A tyrosine at the start of a helix, flanked by a loop and clusters of charged side chains, marks the site addressed here on bacterial phosphoribosyl-ATP pyrophosphatase. The binder is a three-helix minibinder of 78 residues.

Target sequence: MNHKSRPLDSLEQTILSRKQSPSEKSYTTQLLTGGIEKIGGKIIEEAAEVVEAAGESGEEGRQHTICEAGDVLYHLLVLMAYRGVSLAEVEAELARRFGVSGLEEKASRER

Starting binder sequence: GLTLESARRVLEDEKAKFLAFFKGNSAEAQELRAVIVRAHEEAIRELERVAREAGSDNEFAYEFYRIKRDFKAEIILQ

The predicted pose of the binder on its target:
């Protein structure tokens, strides 16, 4: 793991490089320039497509879900970069929740 | 099910969605639209090859979604 970047880390770095060095041909630059309205519209659109894909049967549905899930993750990372939020910060929040979830799980069983 | 013609329509619909997202007459918009059109042409050529060469419906479906993912990646990672 540590000798090789995870795919989401690599994707974040690509997005950040487009933010720091904008290109007229870059889809990512166009999203960042368009701001929350453009980026948010794509997130909502792709999320709906993930749900639709997950309802499809067989290998076709599975492959479609993989495709749309990747698109949601990409656009979410673009919004995060737009707002100055790193993937690491979100992961730290999730890790914090696992600690709270453990306490909540214990309380639930004691009721 | 998934056929050559339904797969072609899916790729055409995806192209149309990308083109609608980047409306306008700026040089930047025109350059990105050219990338979208070229990527679609390449995807259609690959789809037609796979349709001729696939040995099963499952192989065709797998290859179609690979083509669709490559098409989107070429545009998204610009």
């Amino acid at each position: 793991m540590n000798h090789k970047s995870r795919p989401l880390d690599s994707l974040e770095q690509t997005i950040l490089s487009r933010k720091q060095s904008p290109s007229e041909k870059s889809y990512t630059t166009q999203l960042l320039t368009g701001g929350i309205e453009k980026i948010g519209g794509k997130i909502i659109e792709e999320a709906a497509e993930v749900v639709e894909a997950a309802g499809e049967s067989g290998e076709e549905g599975r492959q479609h879900t993989i495709c749309e899930a990747g698109d949601v993750l990409y656009h979410l990372l673009v919004l995060m970069a737009y707002r100055g939020v790193s993937l690491a910060e979100v992961e730290a929040e999730l890790a914090r929740r696992f600690g709270v979830s453990g306490l909540e799980e214990k309380a639930s069983r004691e009721r | 099910g998934l056929t050559l013609e339904s797969a072609r329509r899916v790729l055409e619909d995806e192209k149309a969605k990308f083109l609608a997202f980047f409306k306008g007459n700026s040089a930047e918009a025109q350059e990105l639209r050219a990338v979208i059109v070229r990527a679609h042409e390449e995807a259609i050529r690959e789809l037609e090859r796979v349709a001729r060469e696939a040995g099963s419906d499952n192989e065709f479906a797998y290859e179609f979604y690979r083509i669709k993912r490559d098409f989107k990646a070429e545009i998204i990672l610009q």

Every structure and outcome here is computed, with nothing measured in a lab. All mutations are in the binder, and each design is made from, and compared with, the best design so far.

Q: Ile76, in helix 3, rests against target Tyr27 and Tyr74, with backbone hydrogen bonds to Thr28 and Tyr74. Is p.Ile76Tyr predicted to make the binder stickier?

A: Yes, stickier, and it is carried forward. Tyr76 loses the backbone bond to Tyr74 but adds contact with target His75 and a hydrogen bond to Asp71. The larger ring probably fills this pocket better.

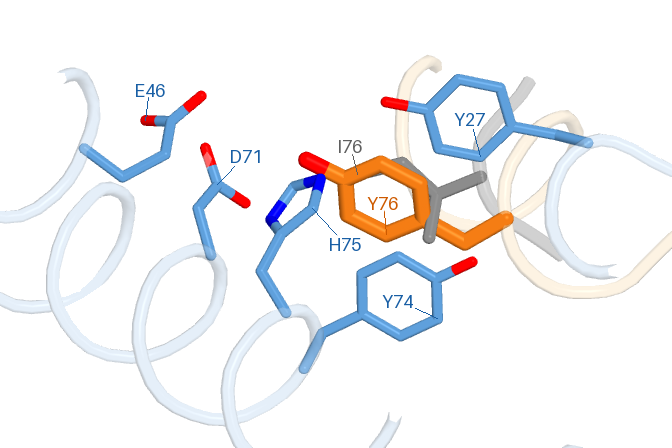
The p.Ile76Tyr site, with the old side chain gray, the new one orange, and target Tyr27, Asp71, Tyr74 and His75 blue. Here and below, any dashes link polar atoms that lie close in one sampled model; only those that persist from model to model count as bonds in the text.

Q: Glu31, in helix 2, touches target Lys25 and lies near the like-charged Glu24. Is p.Glu31Gln a predicted improvement in binding?

A: No, it is on par and is not kept. Gln31 replaces the repulsion with a hydrogen bond to target Glu24, which suggests that the repulsion costs little.

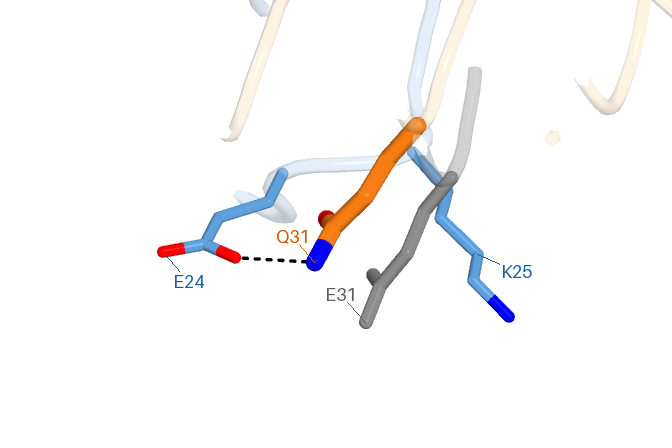
The p.Glu31Gln site with target Glu24 and Lys25.

Q: Phe18, in helix 1, leans on target Tyr27. Is the p.Phe18Val design expected to bind worse?

A: No, about equally, and Phe18 stays. Valine still reaches target Tyr27, so a smaller nonpolar group seems sufficient.

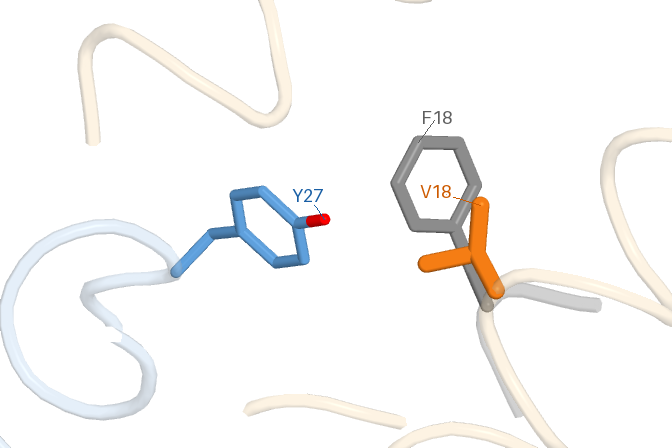
The p.Phe18Val site with target Tyr27.

Q: Does p.Glu31Ala, which removes the acid beside target Glu24 and Lys25, make the modelled binder stickier?

A: No, about equally sticky, so Glu31 remains. Ala31 touches only target Glu24, while binder Val35 picks up Lys25. With acid, amide and methyl all comparable, this position looks tolerant.

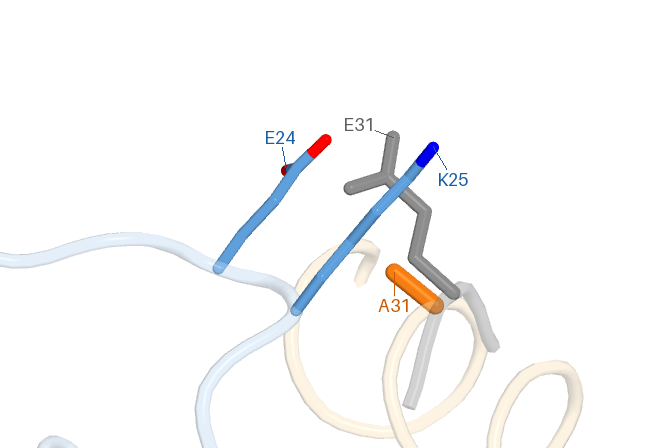
The p.Glu31Ala site with target Glu24 and Lys25.

Q: Phe21, in helix 1, contacts target Tyr27, Leu31, Lys38 and Lys42. Binder Leu77, in helix 3, touches target Thr14 and makes a backbone hydrogen bond to Arg18. Is p.Phe21Tyr with p.Leu77Ala a predicted improvement?

A: No, it is a large step backward. The binder can no longer be placed reliably on the target, so there are no contacts to interpret, and neither mutation can be blamed alone.

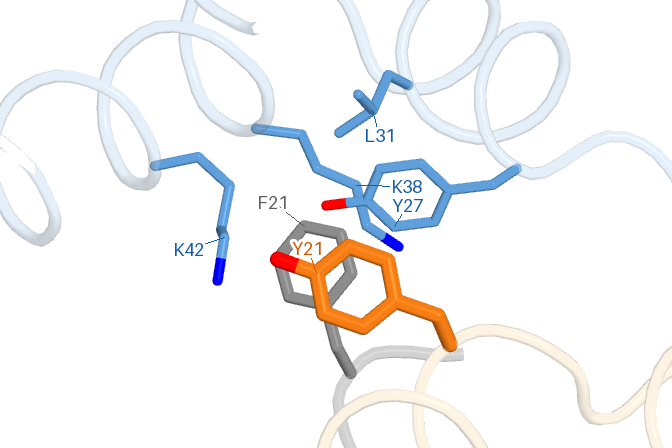
The p.Phe21Tyr site with target Tyr27, Leu31, Lys38 and Lys42.

Q: Binder Tyr76 sits among target Tyr27, Asp71, Tyr74 and His75. Is the p.Tyr76Arg design expected to bind worse?

A: Yes, worse. Arginine forms salt bridges with target Glu46 and Asp71, but loses His75 and approaches the positive Lys42. Charge pairing apparently cannot replace the fit of a ring.

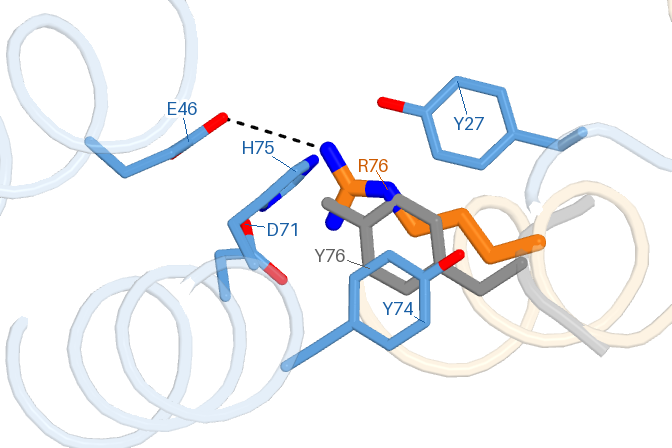
The p.Tyr76Arg site with target Tyr27, Glu46, Asp71, Tyr74 and His75.

Q: Glu28, in helix 2, touches target Glu24, and the binder's terminal Gln78 makes a backbone hydrogen bond to target Arg18. Are p.Glu28His and p.Gln78Met together predicted to make the binder stickier?

A: No, far less sticky. The modelled complex is too uncertain to reveal why, or which mutation is responsible.

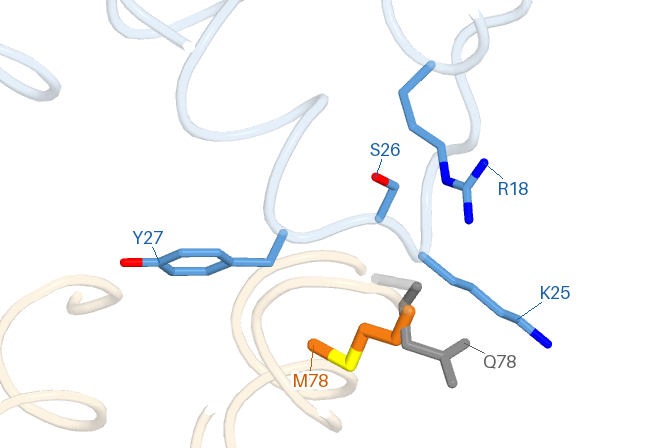
The p.Gln78Met site with target Arg18, Lys25, Ser26 and Tyr27.

Q: Phe22, in the loop after helix 1, lies against target Tyr27 and Gln30. Does p.Phe22Tyr improve computed binding?

A: No, it is on par, and Phe22 stays. Tyrosine keeps target Gln30 and exchanges the Tyr27 contact for a hydrogen bond to the Glu24 backbone, plausibly an even trade.

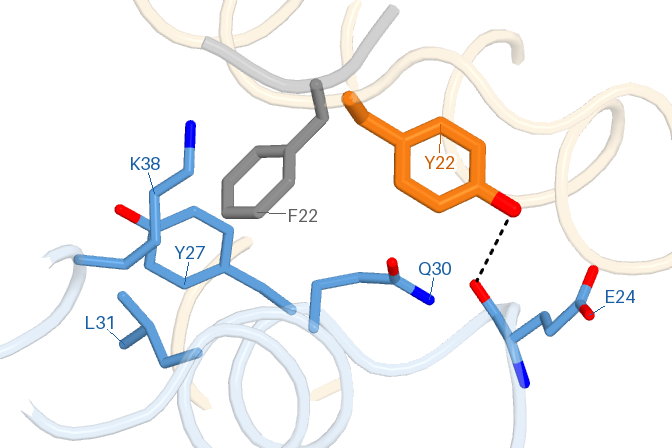
The p.Phe22Tyr site with target Glu24, Tyr27 and Gln30.

Q: The binder's Phe21 ring lies against target Tyr27, Leu31, Lys38 and Lys42. Is the p.Phe21Asp design expected to bind worse?

A: No, better, and it becomes the best design so far. Asp21 gives up target Leu31 but forms salt bridges with both lysines and a hydrogen bond to Tyr27. A carboxylate probably suits this positive patch better than a ring does.

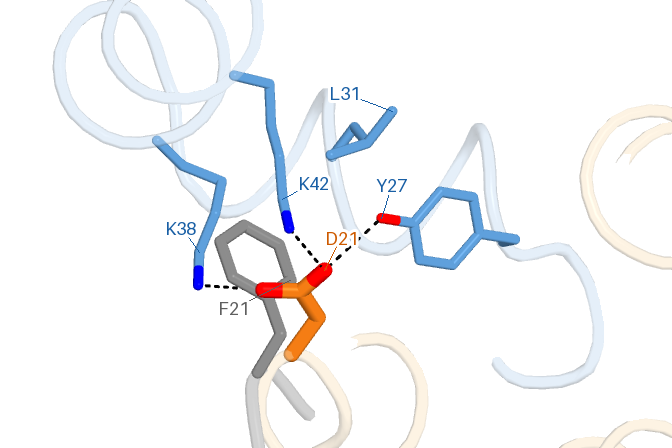
The p.Phe21Asp site with target Tyr27, Leu31, Lys38 and Lys42.

Q: Binder Lys68, in helix 3, touches target Cys67 and pairs with target Glu68. Does p.Lys68Leu make the modelled binder stickier?

A: No, about equally sticky, and it is not kept. Leucine retains the Cys67 contact without the salt bridge. Binder Lys72, paired with target Asp71, may supply enough positive charge for this acidic patch.

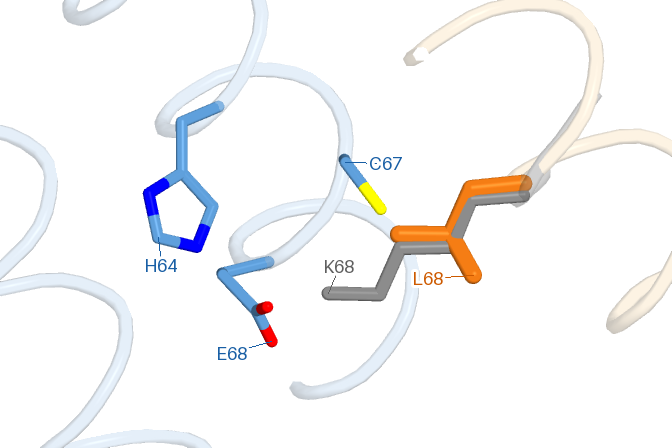
The p.Lys68Leu site with target His64, Cys67 and Glu68.

Q: Ala29, in helix 2, only grazes target Glu24. Is p.Ala29Ile a predicted improvement?

A: No, it is a step backward. Ile29 scarcely reaches target Gln30, while binder Asp21 loses its bonds to target Tyr27 and Lys38, and binder Ser26 its bond to Glu24. The branched side chain may shift the neighbouring interface.

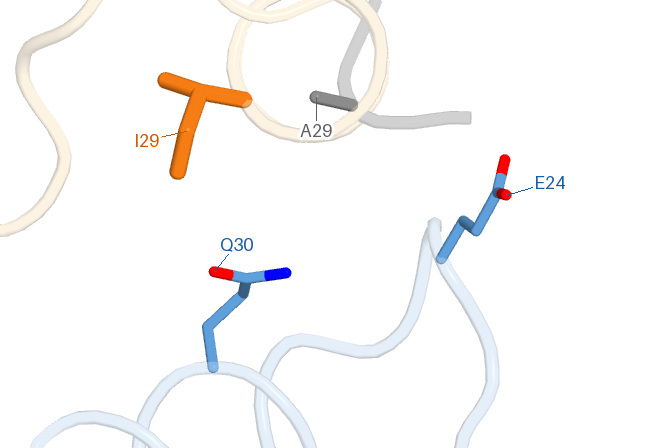
The p.Ala29Ile site with target Glu24 and Gln30.

Q: Ala61, in helix 3, sits against target Glu60. Is the p.Ala61His design expected to bind worse?

A: Yes, far worse. Histidine still touches Glu60, but binder Asp21 loses its bridge to target Lys38, and binder Asn58 its contact with Glu59. The ring may be too bulky for such a close approach.

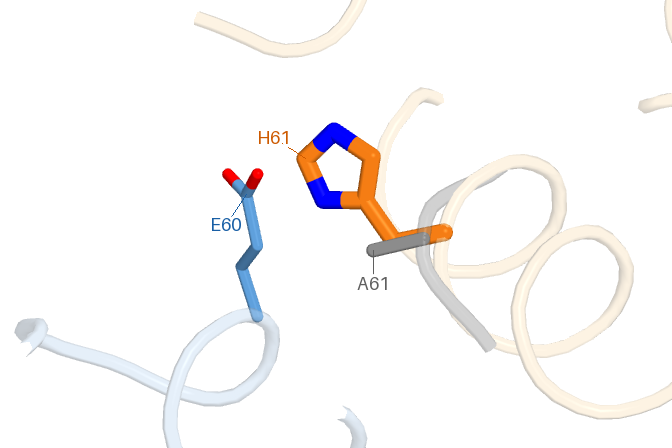
The p.Ala61His site with target Glu60.

Q: In helix 3, Lys72 forms a salt bridge with target Asp71, and Tyr76 hydrogen-bonds to the same acid from its pocket. Are p.Lys72Asn and p.Tyr76Phe together predicted to make the binder stickier?

A: Yes, stickier, and both are carried forward. Phe76 keeps the ring contacts, while Asn72 now supplies a hydrogen bond to target Asp71. That may make the hydroxyl dispensable, though this comparison cannot divide the credit.

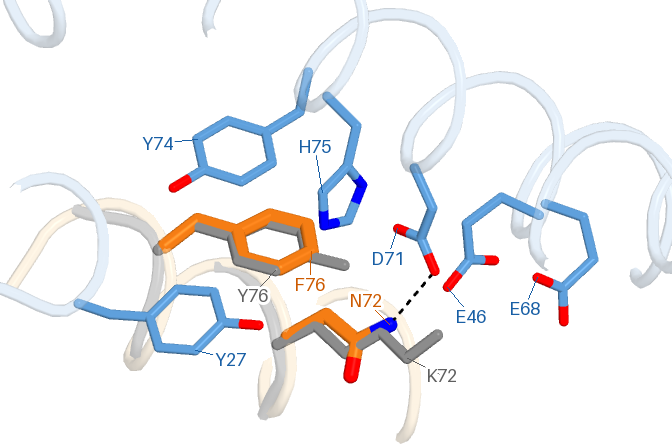
The p.Tyr76Phe and p.Lys72Asn sites with target Tyr27, Asp71, Tyr74 and His75.

Q: Binder Asn72 hydrogen-bonds to target Asp71. Does p.Asn72Lys improve computed binding over the best design so far?

A: No, it is a large step backward, despite salt bridges to target Glu46 and Asp71. Binder Phe22 also loses target Gln30. Asparagine evidently matters in this background, although the local contacts do not explain why.

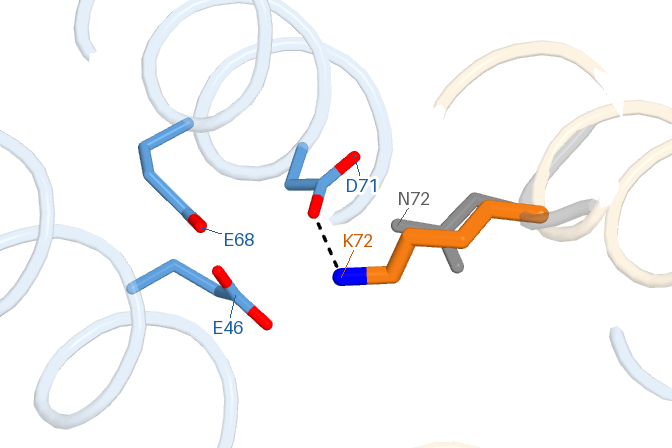
The p.Asn72Lys site with target Glu46, Glu68 and Asp71.

Q: Binder Lys68 now touches target Cys67 and pairs with both Glu68 and Asp71. Is the p.Lys68Leu design expected to bind worse in this setting?

A: Yes, far worse. Leucine keeps only the Cys67 contact. With binder Lys72 gone, Lys68 probably balances these acids alone, which would explain why a previously harmless mutation is now costly.

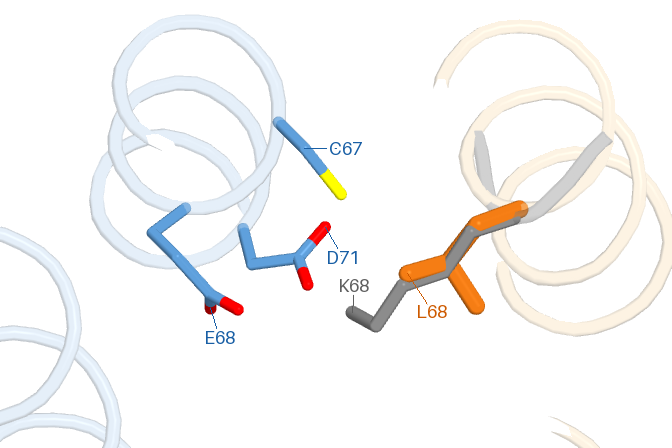
The p.Lys68Leu site with target Cys67, Glu68 and Asp71.

Q: Binder Glu28 touches target Lys25 and the like-charged Glu24, while Asn58, in helix 3, touches target Glu59. Do p.Glu28Asp and p.Asn58Glu make the modelled binder stickier?

A: No, less sticky. Asp28 keeps both neighbours, but Glu58 hardly reaches Glu59. Extra negative charge beside an acidic stretch may be unfavorable, though neither mutation is tested alone.

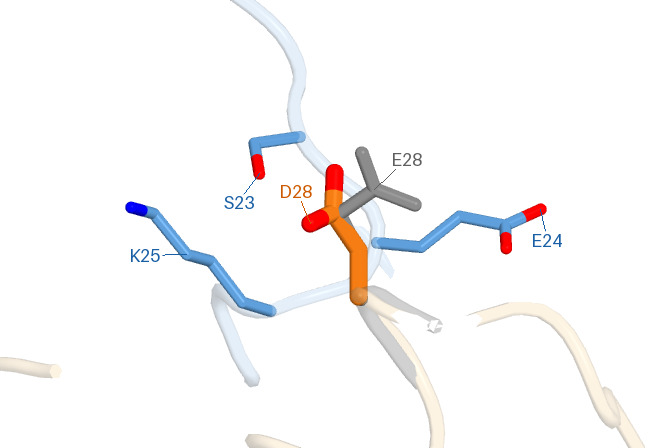
The p.Glu28Asp site with target Ser23, Glu24 and Lys25.

Q: Binder Phe22 rests on target Gln30, and binder Asn72 bonds to target Asp71. Is p.Phe22Val with p.Asn72Lys a predicted improvement?

A: No, it is on par and is not kept. Val22 only brushes Gln30, which gains a backbone hydrogen bond from binder Lys23, and Lys72 again bridges target Glu46 and Asp71. The loop change appears to offset the lysine's penalty, perhaps by letting the binder settle differently.

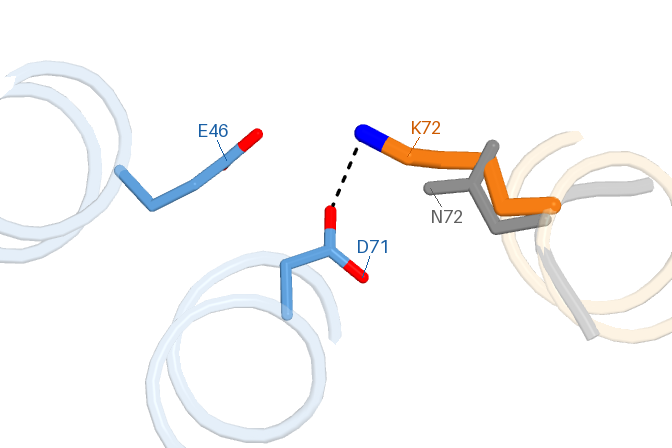
The p.Asn72Lys site with target Glu46 and Asp71.

The best design of the series carries p.Phe21Asp, p.Lys72Asn and p.Ile76Phe. It is predicted to bind far better than the start, with a confidently modelled interface.

Final binder sequence: GLTLESARRVLEDEKAKFLADFKGNSAEAQELRAVIVRAHEEAIRELERVAREAGSDNEFAYEFYRIKRDFNAEIFLQ

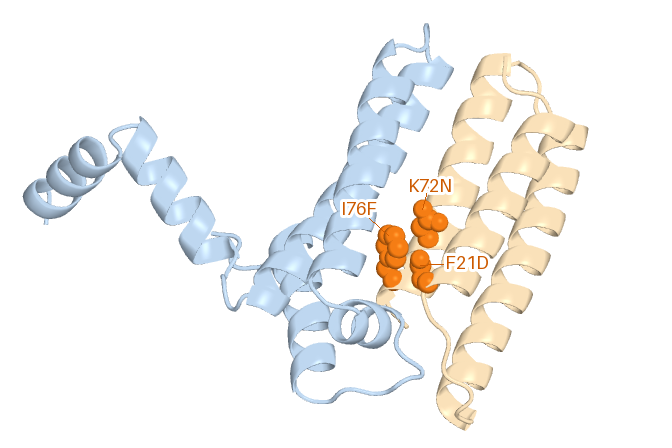
The whole final complex, with the target pale blue, the binder pale orange, and side chains that differ from the start as orange spheres.

The predictions favor an aromatic ring at binder position 76, among target Tyr27, Tyr74 and His75, and aspartate at 21, facing target Lys38 and Lys42. Against target Glu68 and Asp71, they favor lysine at binder position 68 together with asparagine at 72. Positions 18, 22 and 31 appear more forgiving.

They disfavor arginine at 76, bulky replacements for the binder's Ala29 and Ala61, and leaving both 68 and 72 without a positive charge. Changes at 28, 58, 77 and 78 fare poorly but appear only in pairs, so their individual roles remain uncertain.